Minibinder design against a Methanosarcinales helix-turn-helix protein

The target is a helix-turn-helix type 11 domain-containing protein from Methanosarcinales.

Target sequence: MNPTKSKILEALNEAAEPMSIGEIAKAIDVSWATAKTNILELSQDKLLNIKKFGKNWIIWVDASNETMETCSKYRR

Starting binder: SKLKRRRVRIVIRQIKKIIKIMIEQISGKAKKQLKKILKKVEKIEKKFESSAISVKNAINALLKVLKEASKIVKDKDQKEVLNIMKKSAEKLQ

Computed backbone of the complex, before any changes:
């Protein structure tokens, strides 16, 4: 897992709440486009949820499944 | 357990944020109804953090609130997100 994807998962774990693409990009200091590309790739790998919510996309990690513990091994 | 309490806290925070976002996107009667639902979630959170209700009762209360919210919203994407949160809470039972 590349460093950007690891930072995205860390930001979502620390927030413990859904974030927008823009909020994630700001939190890890990357462009919106860079964040979006990596978020979509993580979603394809089923490591996070992404849904359109009005005019914005929201992103979060399911608190209840083993994916959160699995994501910890990807932090590095 | 400490792990289950942490996961329930996370689910409550996620539900709170989702409802706040829906309130911003919806107008009229549905907006007022969602504001009442947000107050219910905030009350559940307060009781949970003070240990005034059990983990089991907190989960059951959240499931009821999510069912109420699902009846209020008409947008397909909003209903789907509420269903995902319902399943997330059910996994913690």

All structures and binding effects described here are computed, not measured.

Step 1. Changing the binder's S to N at position 88, in helix 4, is expected to reduce affinity sharply. S88 hydrogen-bonds to target D62, whereas the variant has no reliable placement on the target. The longer amide may not fit where the small hydroxyl does. S88 stays.

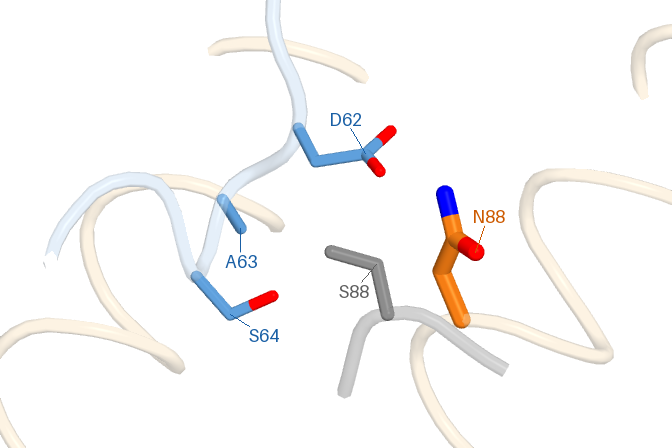
S88N near target D62, A63 and S64, with the old side chain gray, the new one orange and target residues blue. These views use one predicted model apiece and draw its polar contacts as dashes; the text follows the consensus of the predictions, so the two can differ.

Step 2. With I to L at position 21 in helix 1 and Q to H at position 78 in helix 4, predicted affinity is much higher. Both positions touch target F53 before and after, and binder D77 gains contact with target K52. Leucine's branching or histidine's ring may fit F53 better, but their effects cannot be separated. This becomes the running best.

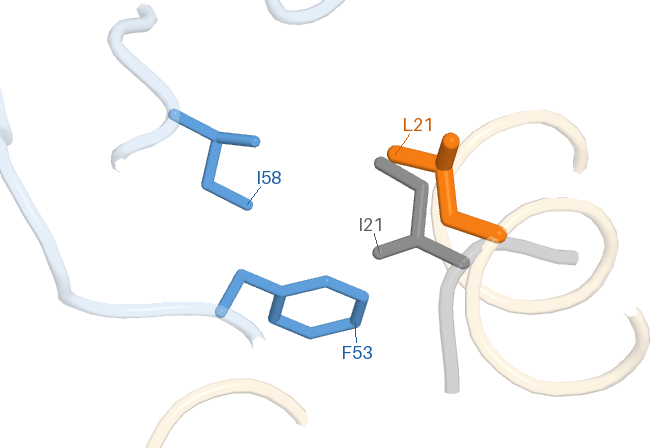
I21L beside target F53 and I58.

Step 3. K to P at position 17, in helix 1, gives lower predicted affinity. Lysine lies against target E17 and P18, while proline reaches only P18, and binder D77 leaves target K52. Proline also lacks a positive charge and tends to disturb helices, either of which could contribute. K17 is retained.

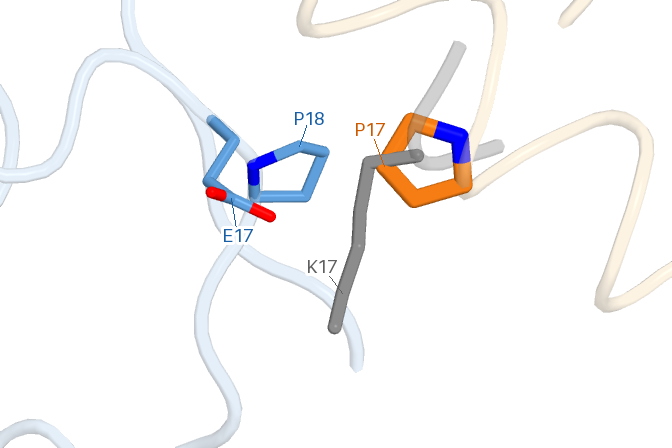
K17P with target E17 and P18.

Step 4. K to R at position 17 is expected to reduce affinity greatly. Arginine also touches P18 without E17, and binder R7 loses a hydrogen bond to the backbone of target S64. Positive charge alone seems insufficient, and lysine's slimmer tip may matter, though the contacts hardly explain so large a drop. Lysine stays.

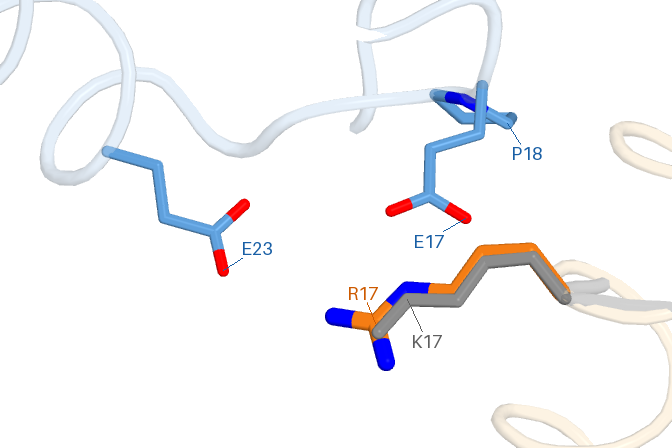
K17R near target E17, P18 and E23.

Step 5. S to G at position 51 leaves predicted affinity about the same. Neither residue in this binder loop makes lasting contact with the target, which probably explains the indifference. The substitution is not kept.

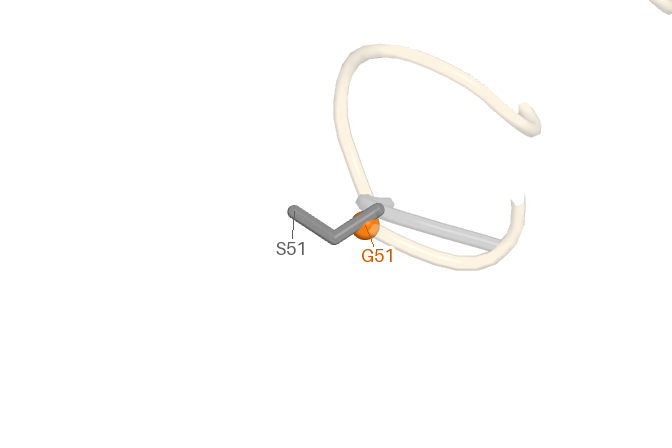
S51G, with no target residue close enough to show.

Step 6. Predicted affinity is far lower with R to N at position 7 and I to V at position 18, both in helix 1. R7 rests on target A63 and S64 and bonds to the S64 backbone, while I18 covers target P18 and F53. The variant has no dependable bound arrangement. Either shorter side chain may fall short of its partners, and both are discarded.

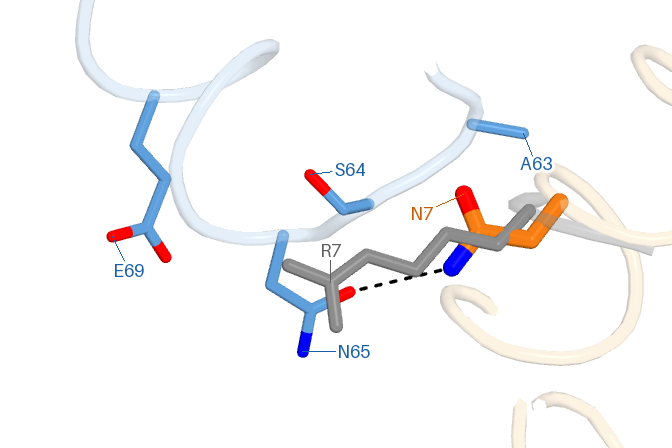
R7N near target A63, S64, N65 and E69.

Step 7. V to I at position 11 and Q to M at position 25, both in helix 1, make little difference to predicted affinity. I11 settles against target A63, which valine only grazes. M25 touches target F53 and G54 but gives up glutamine's hydrogen bond to the F53 backbone. A gain and a loss may be cancelling, and the running best is unchanged.

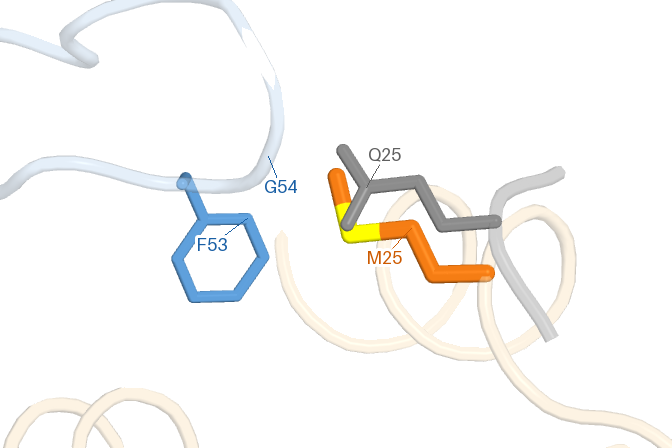
Q25M beside target F53 and G54.

Step 8. On its own, V to I at position 11 is expected to enhance affinity. The extra carbon reaches target A63, and nearby binder R7 bonds to the target's E66 backbone while I10 also meets E66. Better seating of helix 1 is a plausible cause, and the result implies that M25 offsets the benefit in step 7. I11 joins the running best.

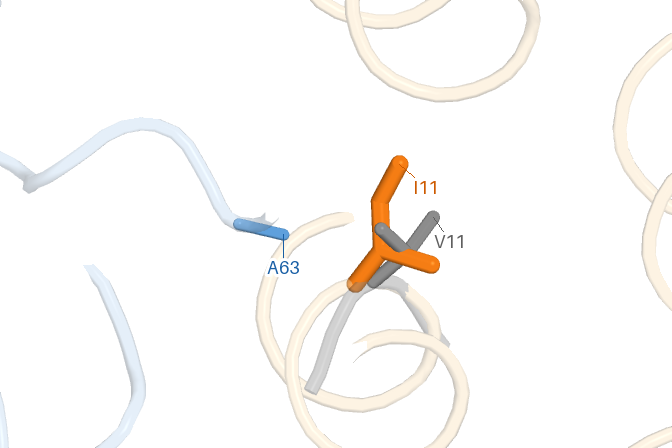
V11I next to target A63.

Step 9. Q to L at position 25 lowers predicted affinity. Like methionine, leucine touches target F53 and G54 but cannot hydrogen-bond to their backbone. Binder K17 and D77 also lose contact with target E17 and K52, respectively. Both replacements suggest that this site prefers a polar tip, so Q25 stays.

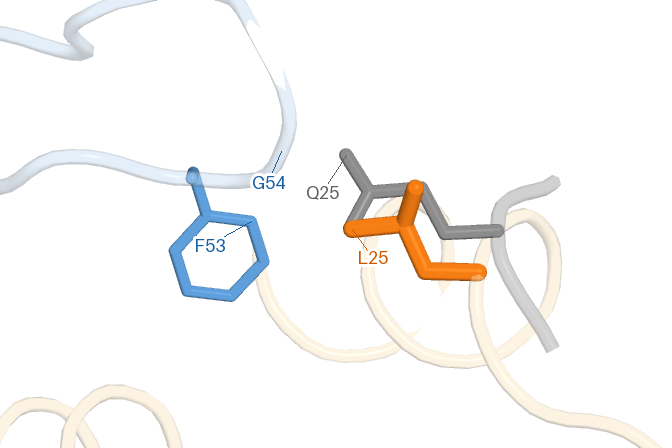
Q25L beside target F53 and G54.

Step 10. Together, R to Y at position 7, I to M at 11, K to H at 17 and S to H at 88 are expected to reduce affinity severely. The original residues engage the target's A63, S64, E66, E17, P18 and D62, and the variant cannot be placed with confidence. Rings may be poor stand-ins for flexible or small polar side chains, but no single cause is isolated. None is kept.

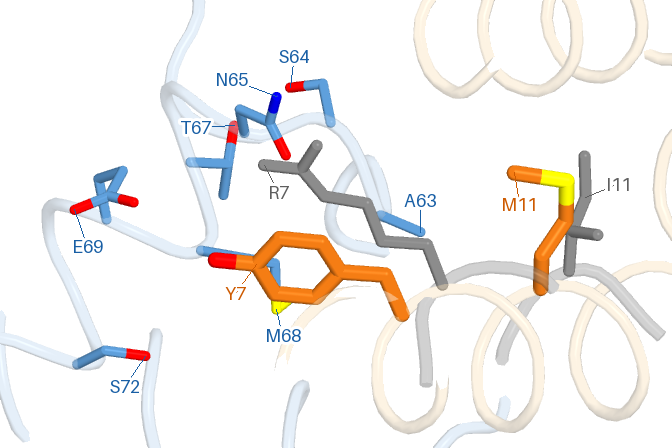
R7Y and I11M near target A63, S64, N65, M68 and E69.

Step 11. Predicted affinity is essentially unchanged by I to V at position 10, in helix 1, with K to T at loop position 74. V10 keeps target A63 but loses A16 and E66, while binder R6 picks up E66. Position 74 has no steady contact either way. Bulk at position 10 appears dispensable, and the running best stands.

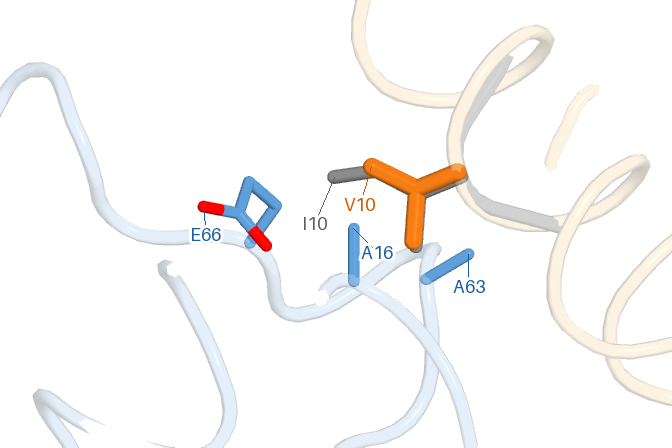
I10V near target A16, A63 and E66.

Step 12. V to A at position 81, in helix 4, has no clear effect on predicted affinity. Valine touches target K51, F53 and W60, and alanine only F53. Binder Q14 and I18 now reach W60, and L21 reaches target I58, but R7 loses its bonds to the S64 and E66 backbone. Closer packing on the strands may balance that loss. The substitution is not adopted here.

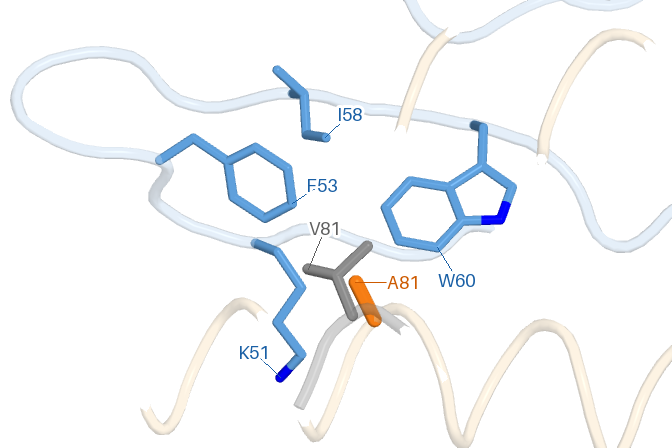
V81A facing target K51, F53, I58 and W60.

Step 13. Predicted affinity is higher with I to S at position 10, S to K at 27, D to N at 77 and V to A at 81. S10 trades packing for a hydrogen bond to target E66. N77, in helix 4, keeps target K52, bonds to its backbone and adds F53. Loop position 27 still has no lasting contact. The W60 and I58 contacts of step 12 return, although I11 loses its hold on A63. Since A81 alone is neutral, the new hydrogen bonds may supply the gain, but neither is tested separately. All four substitutions enter the running best.

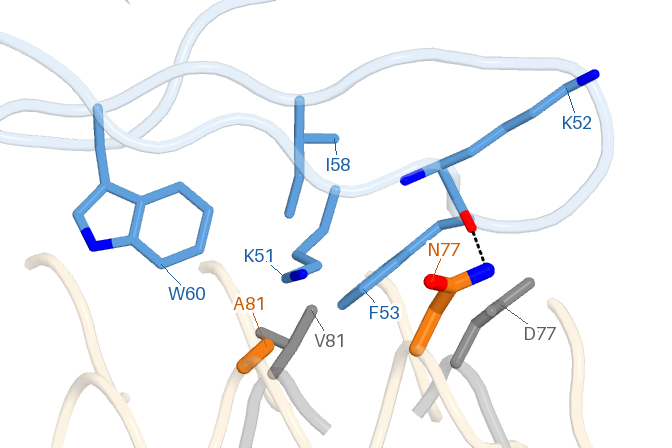
V81A and D77N with target K51, K52, F53, I58 and W60.

Step 14. R to E at position 6, R to F at 7, N to W at 77 and I to F at 84 give much lower predicted affinity. No trustworthy complex emerges. Binder R6, in helix 1, forms a salt bridge with target E66, which glutamate would likely repel. F7 and W77 probably forfeit bonds to the target backbone, and F84 may crowd target N49 and W60, where isoleucine sits. The set is dropped.

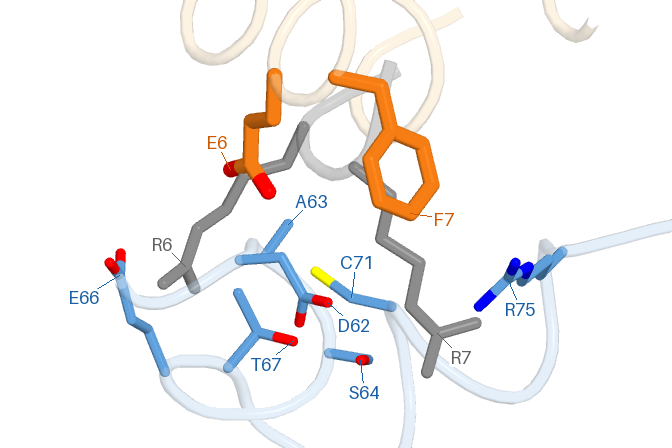
R6E and R7F near target S64, E66, C71 and R75.

Step 15. A large fall in predicted affinity follows R to Y at position 6 with L to R at 21. The variant's binding position is uncertain. Tyrosine removes a like charge near target R75 but also the E66 salt bridge, and arginine puts charge where leucine meets hydrophobic target F53 and I58. Either could be responsible, and neither is kept.

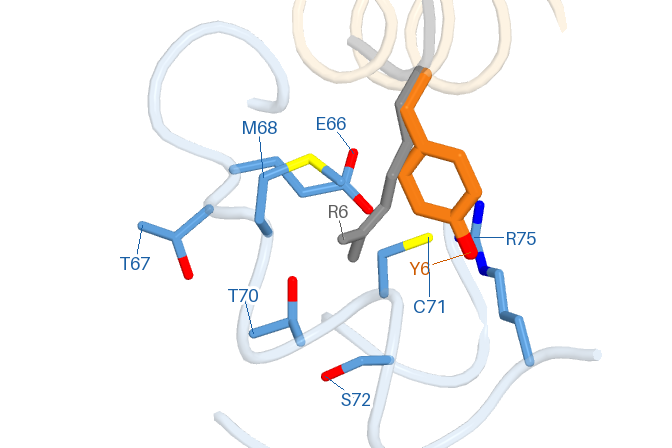
R6Y overlaid on the earlier design's pose, near target E66, C71 and R75.

Step 16. Combining I to L at position 11, I to E at 18, K to R at 91 and L to M at 92 is expected to reduce affinity greatly. Again, no convincing placement is found. E18 would bring charge against target P18, F53 and W60, making it the likeliest cause. However, helix 4's contacts with target S64 and K91's salt bridge to D62 may also suffer, while I11 only brushes A63 beforehand. The running best is retained.

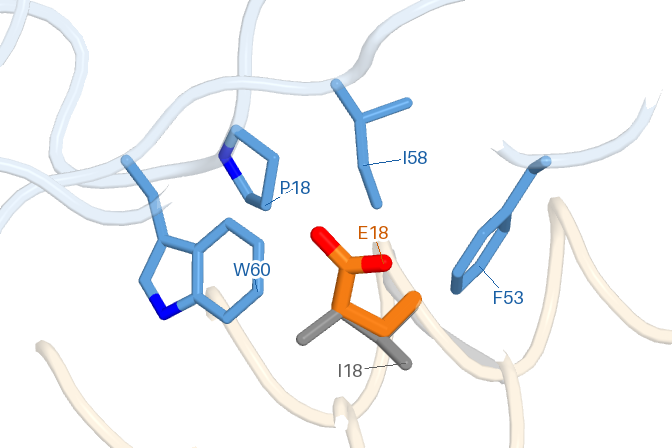
I18E overlaid on the earlier design's pose, near target P18, F53, I58 and W60.

The best design overall comes from step 13, with a confidently modelled interface and much higher predicted affinity than the start. It carries I10S, V11I, I21L, S27K, D77N, Q78H and V81A.

Final binder: SKLKRRRVRSIIRQIKKIIKLMIEQIKGKAKKQLKKILKKVEKIEKKFESSAISVKNAINALLKVLKEASKIVKDKNHKEALNIMKKSAEKLQ

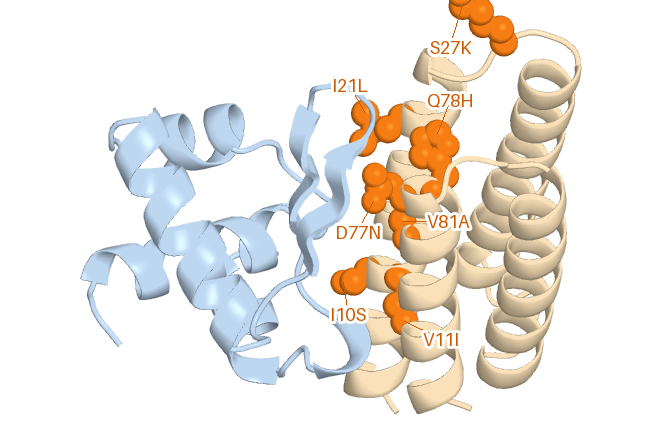
The final complex, with the target pale blue, the binder pale orange and side chains that differ from the start as orange spheres.

The predictions favor a binder whose helices 1 and 4 cover the target's P18, F53, I58 and W60 with uncharged side chains: I18, L21, M22 and I84, alongside H78 and a small residue at 81. Around that patch, they favor polar binder residues: Q14, Q25 and N77 for the target backbone, R6, R7 and S10 near target E66, and S88 and K91 at target D62. Lysine is preferred at 17, and isoleucine helps at 11 when introduced, though its contact later fades.

The clearest substitutions to avoid, each predicted to reduce affinity alone, are asparagine at 88, proline or arginine at 17, and leucine at 25. Charge at 18 or 21 and replacement of R6 or R7 also look unfavorable, but that evidence comes only from combined substitutions.